The target is a halobacterial output domain-containing protein from Halobacteria; the sequence shown may be just one of its domains. The site is a mostly helical surface where hydrophobic and charged side chains lie together.

Target sequence: MVGTTLAELRDRIETLASSDGEYYLVCARTGDRPVPAAEARFDSRSTAQRAARATERYRRALRRYDPRLPHYDVVVCQAVEPRVTGERPAGDSTDEGAPADTGSGDASAEPTRRRRIDFCHSVAAAVFETLSAAGHDAVESAVMDTYFDLAETVDDLDDLCVCLLESMATELDRRLTPDERADVLADAAGRLPPVESGRRPIPAAFSHLRDRGLLDGYVESPPSASTDGGTRSVVVRLSGYALSPRNGRLPVLPLVLALYRGAGDGPPAALRAVHVDGDWRLTLVYTRDGGPEELASVPIRSAL

Starting minibinder sequence: MSRERREARRLFFRVSLYFAPNEEFINASLRRFRSLDDGELERFRRLAEEALETGDASALRDFLR

This is the structural model for those sequences.
Amino acid sequence: MVGTTLAELRDRIETLASSDGEYYLVCARTGDRPVPAAEARFDSRSTAQRAARATERYRRALRRYDPRLPHYDVVVCQAVEPRVTGERPAGDSTDEGAPADTGSGDASAEPTRRRRIDFCHSVAAAVFETLSAAGHDAVESAVMDTYFDLAETVDDLDDLCVCLLESMATELDRRLTPDERADVLADAAGRLPPVESGRRPIPAAFSHLRDRGLLDGYVESPPSASTDGGTRSVVVRLSGYALSPRNGRLPVLPLVLALYRGAGDGPPAALRAVHVDGDWRLTLVYTRDGGPEELASVPIRSAL
Amino acid sequence: MSRERREARRLFFRVSLYFAPNEEFINASLRRFRSLDDGELERFRRLAEEALETGDASALRDFLR
């Protein structure tokens, strides 16, 4: 009966899969592709979410037989890369599978999609101009190389601009010192329109992102009266966040810029993410020590 | 890659961020840009800088077509 359950879950995942799908599964913390869905693709986010749940059940059942197997927090990602598994021949043509009007968005979603594209390009421009003005040639080149590679293969401008921000976040975190990164983020924020003032920095920053199509909604937990005298934590749950994890980290570049641009204490000393039922729960940690641990991407932690 | 080509790639990236309205423009312009010889690259650079200064990419867009 237990062995039949494993086979049923594997068959369910295979039934959900489509070779033409844009979605795939990863472990949020590690970036590893989870067996048995490691090479699977899915046609829609909802189908991929069903496969993610089946994969988690499969992994849980398998761990009952072999407890040394890794635990995976399975999340859905959207592929914007070439299908290097041999589905897309190398040709230098970009015409296949790139219809601008595939109907991927409905009519009520088109203004939000346009606002997201415009905002992502403005963020990318602000960061790039700052990198150029500051003489960060290695970071600048890496971002441009990734953009040119993506532009040859991406079918959708919405996906291109989101992936550009994900790549920028990665390169800022990898190639700059903490002090250099803080300076770039602060200067780049100064190139953006002001975040609407008159409310607390956290609600202002997340509302700013929602109004620009980078998330559908957010819920701030009530402030703890709290708990630790030297450290303050703020917990915010995001729904519909547009950026996908990379290498076990969640890109948060637009958020950190909004926090720098806002009137508060700036970005937190640390930021952590947990994937929760298709949403992101962010923990923003503020300390007076203030060492620049601001990141354009943040570690993804286990919920357990 | 030469210094001139690196500078031209920077300009192409900037014009893509400021003036690219859709995927069709980006893909076609990228292929044309990669085909430019050294003389054409200098002309591209002048047109791109002019577009960024004036906000009018008409001449640049025609050149990249």

All structures and binding effects described here are computed, not measured. Each mutant is built on and compared with the baseline, the best design so far. Mutations are always in the 65-residue binder, so any residue numbered above 65 belongs to the target.

## Position 10

Problem: What does p.Arg10Lys do in the binder's first helix?

Solution: Predicted affinity increases, and this mutant becomes the baseline. Lysine keeps arginine's salt bridge to target Glu140, hydrogen bond to Ser132 and contact with Met144, and also lies against Phe128 and Glu140. The slimmer cation appears to fit more snugly.

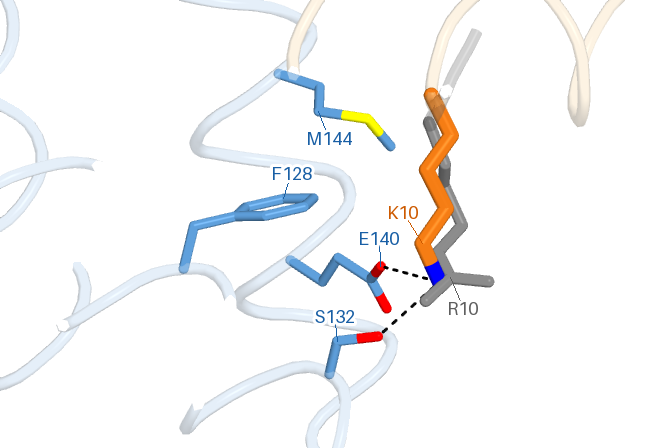
The p.Arg10Lys mutation, with the old side chain gray, the new one orange, and target Phe128, Ser132, Glu140 and Met144 blue. The close-ups each come from a single predicted structure, whose polar contacts are dashed; the text counts only contacts that most of the models share.

## Positions 9 and 10

Problem: How does the first helix respond to p.Arg9Tyr/p.Lys10Asp?

Solution: The pair is predicted to be strongly deleterious and is dropped. No reliable bound arrangement emerges. Removing the positive partners of target Asp145 and Glu140, while putting an acid near Glu140, is a plausible cause.

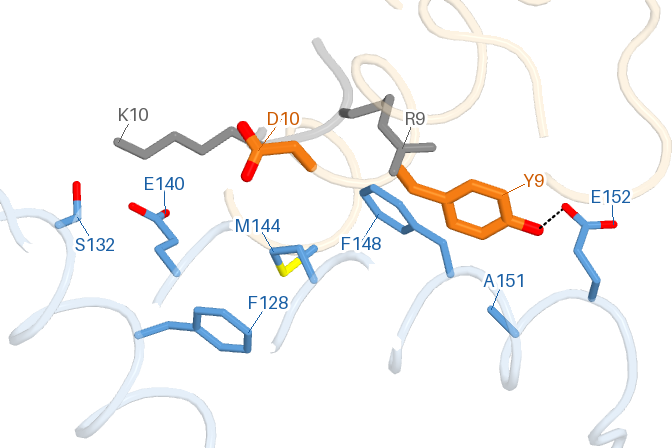
The p.Arg9Tyr/p.Lys10Asp mutations, with target residues including Glu140, Met144 and Phe148.

## Position 9

Problem: What about p.Arg9Tyr alone?

Solution: Predicted affinity decreases sharply, so the baseline stays. Binder Arg9 pairs with target Asp145 and rests against Phe148; with tyrosine, the binder cannot be placed reliably. This mutation is damaging by itself, probably because a neutral ring cannot supply the salt bridge.

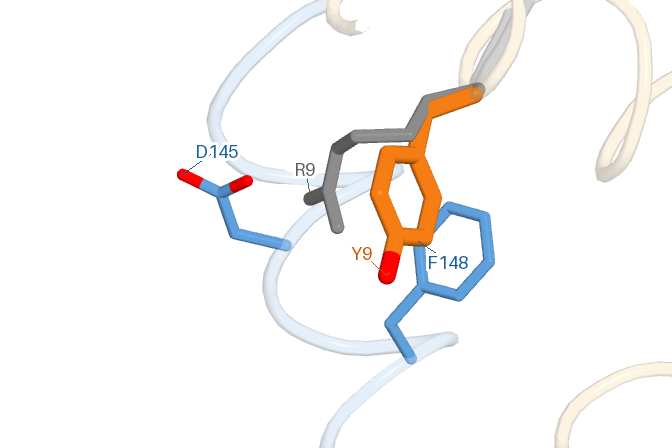
The p.Arg9Tyr mutant laid onto the earlier pose, beside target Asp145 and Phe148.

## Position 6

Problem: What follows from p.Arg6Tyr, earlier in the same helix?

Solution: The modelled interface improves, and Tyr6 is carried forward. Arginine has no lasting partner here, whereas tyrosine hydrogen-bonds to target Glu140 and covers Ser141 and Met144. A ring with a polar tip seems well suited to this mixed surface.

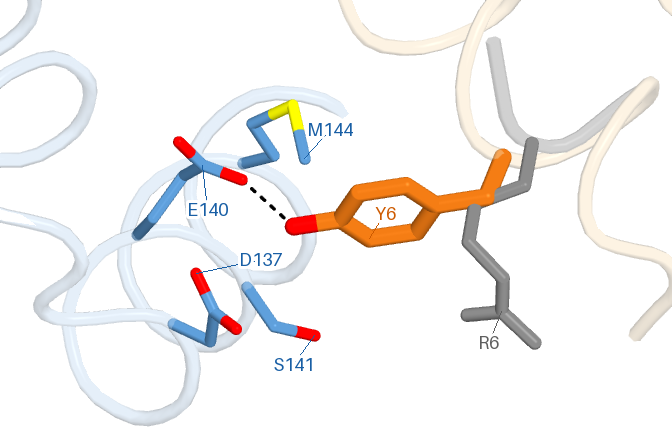
The p.Arg6Tyr mutation beside target Asp137, Glu140, Ser141 and Met144.

## Position 20

Problem: How does p.Ala20Val fare in the loop between the binder's helices?

Solution: It is predicted to be neutral, and the baseline keeps alanine. Alanine grazes target Arg114 and Asp118, while the larger valine meets His121, apparently adding too little to matter.

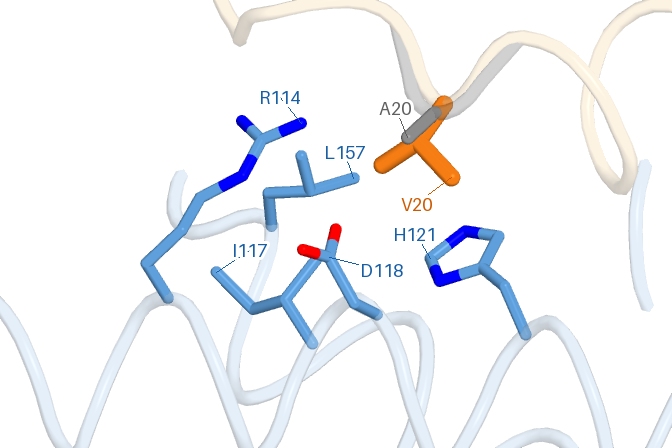
The p.Ala20Val mutation, with target residues including Arg114, Asp118 and His121.

## Positions 5, 23 and 27

Problem: What does p.Arg5Glu/p.Glu23Asp/p.Asn27Trp do across both helices?

Solution: The combination is predicted to be beneficial and joins the baseline. Position 5 has no persistent partner before or after. Asp23 keeps the salt bridge to target Arg113 and stays near the negative Asp156, but loses contact with Leu157. Where Asn27 only skims the target, Trp27 spreads over Ala151, Val154, Asp155, Asp156 and Leu160. That coverage may help, but no mutation is isolated here.

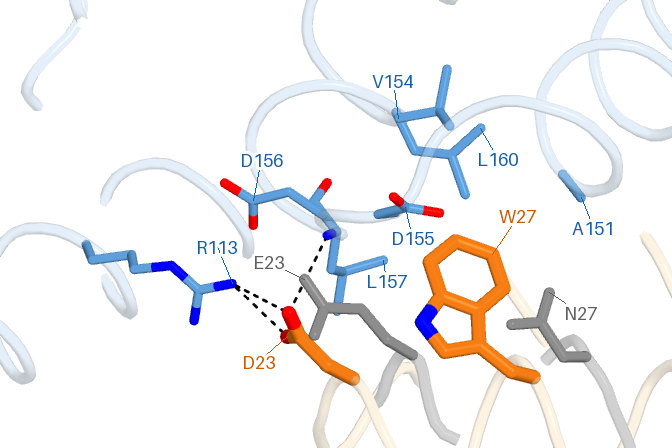
The p.Glu23Asp/p.Asn27Trp mutations, with target residues including Arg113, Ala151, Asp156 and Leu160.

## Positions 22 and 27

Problem: What happens with p.Asn22Glu/p.Trp27Ala, in the loop and second helix?

Solution: Predicted affinity is about unchanged, and neither mutation is kept. Position 22 remains marginal near target Arg114, and Ala27 trades tryptophan's broad coverage for a faint touch on Leu157. Either the ring matters less than its contacts suggest or Glu22 compensates; the contacts do not settle it.

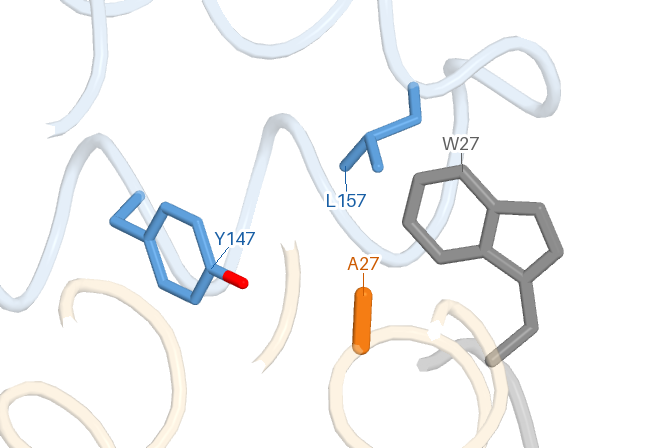
The p.Trp27Ala mutation near target Tyr147 and Leu157, with the old binder laid onto the new pose.

## Position 13

Problem: What is the effect of p.Phe13Trp in the first helix?

Solution: The modelled interface deteriorates severely, so Phe13 stays. Both rings contact target Phe128, Val143, Met144, Tyr147 and Leu164, although binder Trp27 loses Asp156. These contacts hardly explain so large an effect; the bulkier indole may strain the hydrophobic pocket.

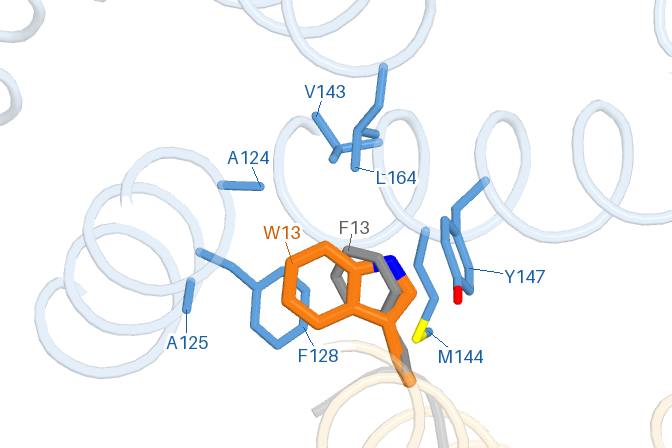
The p.Phe13Trp mutation among target residues including Phe128, Met144, Tyr147 and Leu164.

## Position 17

Problem: How does p.Leu17His fare, one turn along?

Solution: It is predicted to be strongly deleterious and is discarded. Leucine sits over target Ala124 and Ala125, whereas histidine leans on His121 and hydrogen-bonds to it. The binder moves: Arg9 and Phe13 find new contacts, but Tyr6 loses Met144, Lys10 loses Phe128 and Phe13 loses Val143. A polar ring probably suits the alanine patch poorly.

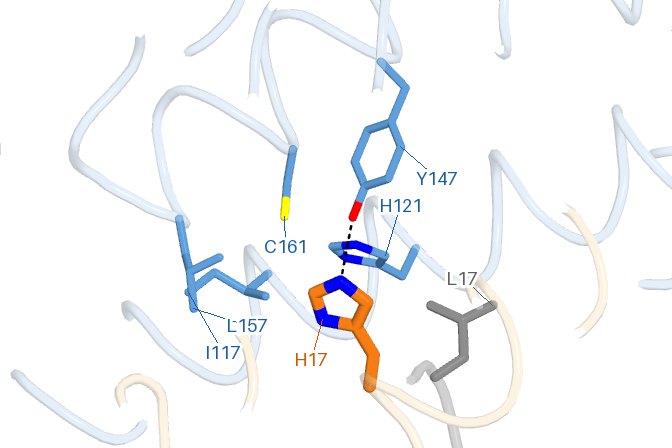
The p.Leu17His mutation, with target residues including Ile117, His121 and Tyr147 and the old binder laid onto the new pose.

## Positions 12, 20 and 23

Problem: What comes of p.Phe12Ile/p.Ala20Gln/p.Asp23Asn, spanning both helices and the loop?

Solution: Predicted affinity decreases greatly, and the baseline stands. Ile12 still touches target Phe148, and Gln20 adds Ile117 to the His121 contact. Asn23 exchanges the Arg113 salt bridge for hydrogen bonds to the backbone of Ala151 and Val154, while binder Trp27 loses Asp155 and Asp156. The missing charge pair may contribute, but the effects cannot be separated.

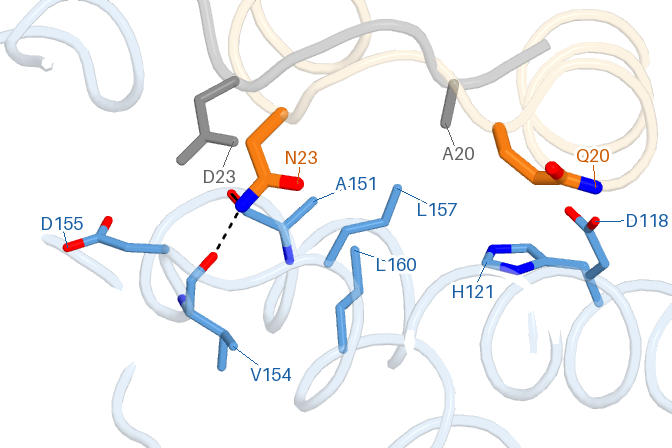
The p.Ala20Gln/p.Asp23Asn mutations, with target residues including His121, Ala151 and Val154 and the old binder laid onto the new pose.

## Position 6 again

Problem: What does p.Tyr6Ala do?

Solution: The modelled interface deteriorates, so tyrosine remains. Alanine gives up the hydrogen bond to target Glu140 and the contacts with Ser141 and Met144; binder Tyr18 also stops resting against Glu129. This suggests that the earlier gain comes from tyrosine itself, beyond simply removing arginine.

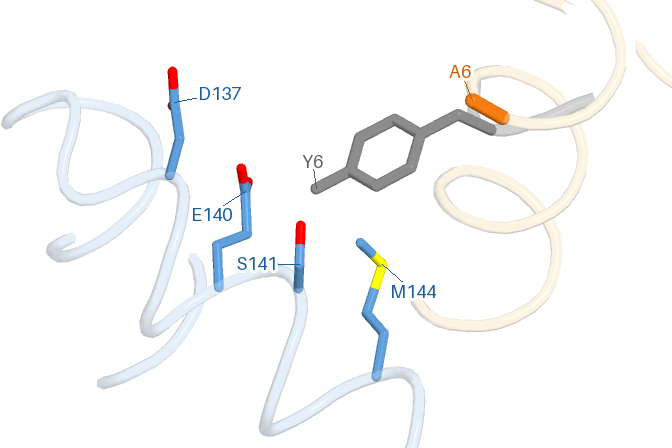
The p.Tyr6Ala mutation beside target Asp137, Glu140, Ser141 and Met144.

## Positions 20 and 26

Problem: How do the loop and second helix respond to p.Ala20Val/p.Ile26Phe?

Solution: Predicted affinity increases, and both mutations enter the baseline. Ile26 scarcely reaches target Tyr147 and Leu157, but Phe26 settles against both and against Leu160, which binder Trp27 relinquishes. Position 20 leaves His121, now met by binder Leu17, and only brushes Arg114 and Leu157. Since valine alone is predicted to be neutral on an earlier baseline, the ring filling a hydrophobic patch is the likelier cause.

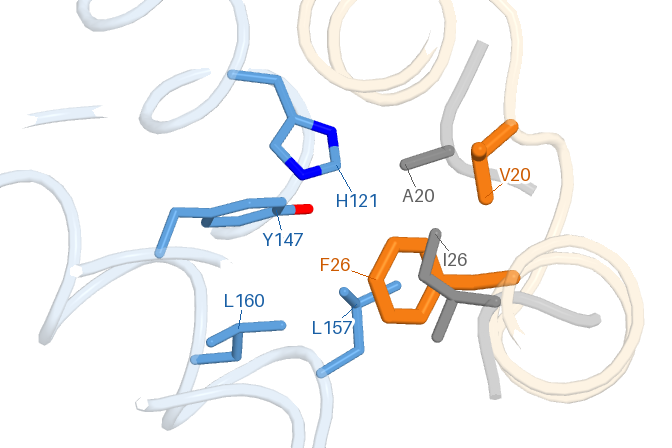
The p.Ala20Val/p.Ile26Phe mutations with target His121, Tyr147, Leu157 and Leu160.

## Position 27

Problem: What follows from p.Trp27Tyr?

Solution: The swap is predicted to be neutral and is not adopted. Tryptophan lies across target Ala151, Asp155 and Asp156. Tyrosine lies against Val154 and Asp155 and hydrogen-bonds to the backbone of Val154 and Asp156, while binder Phe26 and Leu30 pick up Ala151. It looks like an even trade.

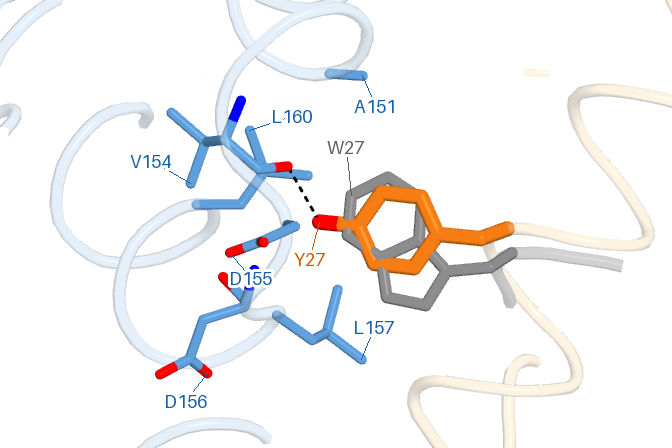
The p.Trp27Tyr mutation, with target residues including Ala151, Val154, Asp155 and Asp156.

## Positions 9, 23 and 26

Problem: How does p.Arg9Gln/p.Asp23Leu/p.Phe26Thr fare?

Solution: The modelled interface deteriorates sharply, and none is kept. Gln9 still meets target Phe148 but lacks the Asp145 salt bridge. Leu23 and Thr26 disengage, giving up the Arg113 salt bridge and the patch around Leu157. Binder Val20 gains contacts with His121 and Leu157, apparently too little to compensate. Any of the losses could contribute.

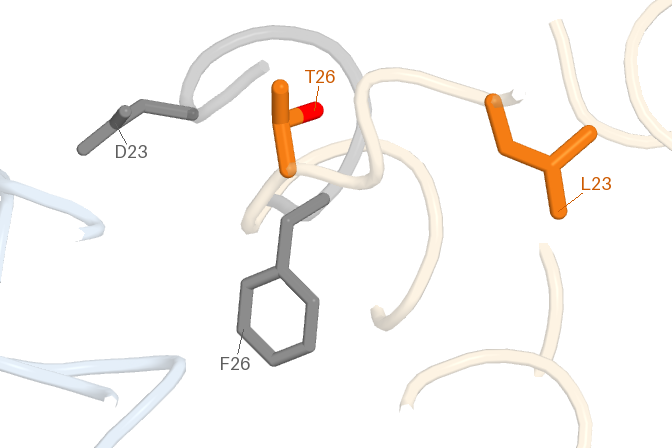
The p.Asp23Leu/p.Phe26Thr mutations, with the old binder laid onto the new pose and no target residue near enough to draw.

## Position 9 again

Problem: What is the effect of p.Arg9Lys?

Solution: Predicted affinity holds about steady, and Arg9 stays. Lysine preserves the salt bridge to target Asp145 and the contact with Phe148. Target Arg114 meanwhile switches from the backbone of binder Pro21 to Asp23. Set beside the tyrosine mutant, this suggests that positive charge is what position 9 needs.

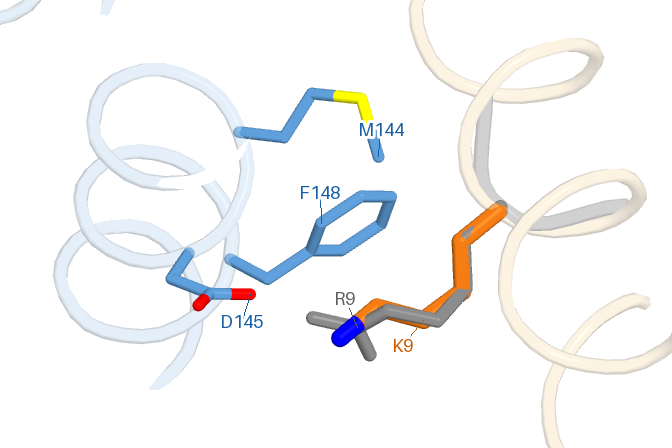
The p.Arg9Lys mutation beside target Met144, Asp145 and Phe148.

## Positions 6, 14 and 17

Problem: What does p.Tyr6Thr/p.Arg14Lys/p.Leu17Tyr do along the first helix?

Solution: The set is predicted to be strongly deleterious, leaving the baseline unchanged. Thr6 retains only a glancing contact with target Ser141. Lys14 keeps the Glu129 salt bridge but loses Phe128, and Tyr17 keeps His121 but leaves Ala124 and Ala125. The binder repositions, as it does with His17, hinting that rings fit poorly there, though the other mutations may share the blame.

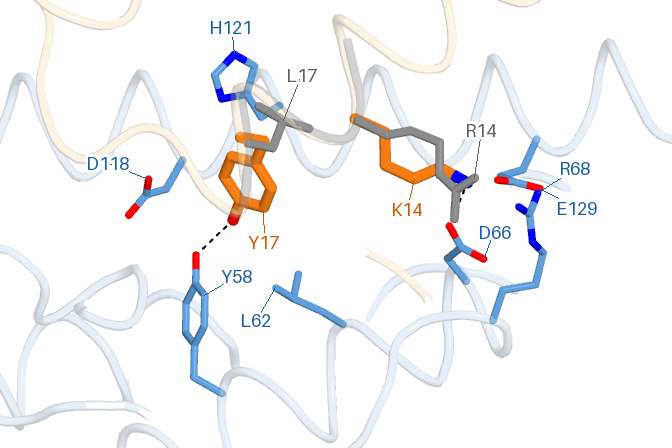
The p.Arg14Lys/p.Leu17Tyr mutations, with target residues including Asp118, His121 and Glu129 and the old binder laid onto the new pose.

## Position 30

Problem: What happens with p.Leu30Met in the second helix?

Solution: It is predicted to be neutral, so leucine stays. Either side chain rests against target Phe148, suggesting that both supply enough hydrophobic surface. The backbone hydrogen bond from binder Pro21 to Arg114 disappears at no evident cost.

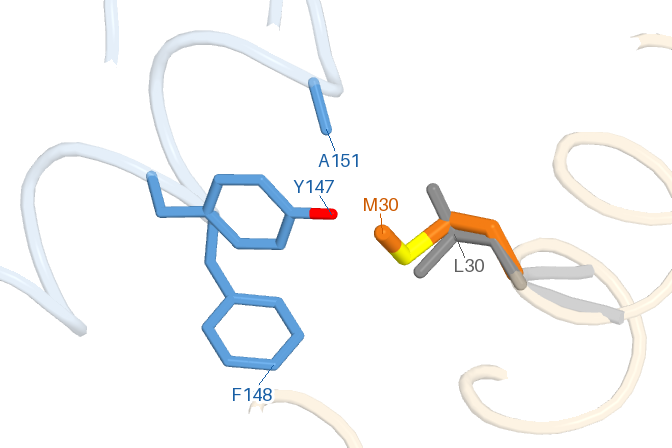
The p.Leu30Met mutation beside target Tyr147, Phe148 and Ala151.

## What the predictions favor

The best design carries p.Arg5Glu/p.Arg6Tyr/p.Arg10Lys/p.Ala20Val/p.Glu23Asp/p.Ile26Phe/p.Asn27Trp. Its modelled interface improves greatly on the starting one and is predicted with confidence.

Final sequence: MSREEYEARKLFFRVSLYFVPNDEFFWASLRRFRSLDDGELERFRRLAEEALETGDASALRDFLR

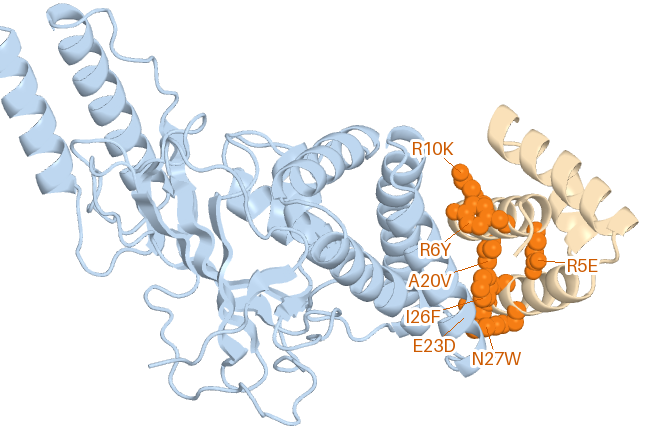
The final complex, with the target pale blue, the binder pale orange, and side chains that differ from the start as orange spheres.

The predictions favor a first helix with hydrophobic side chains flanked by positive ones. Binder Phe13 occupies the pocket formed by target Phe128, Met144, Tyr147 and Leu164, and Leu17 covers Ala124 and Ala125. Around them, arginine or lysine at position 9 pairs with target Asp145, Lys10 with Glu140, and Arg14 with Glu129, while Tyr6 extends the interface over Ser141 and Met144.

On the second helix, they favor an acid at position 23 facing target Arg113 and phenylalanine at 26 against Tyr147, Leu157 and Leu160, although both preferences rest on combined mutations. Positions 27 and 30 are more forgiving, accepting tyrosine and methionine respectively. The changes to avoid are trimming Tyr6, removing the positive charge at 9, enlarging Phe13 to tryptophan, and replacing Leu17 with a polar ring.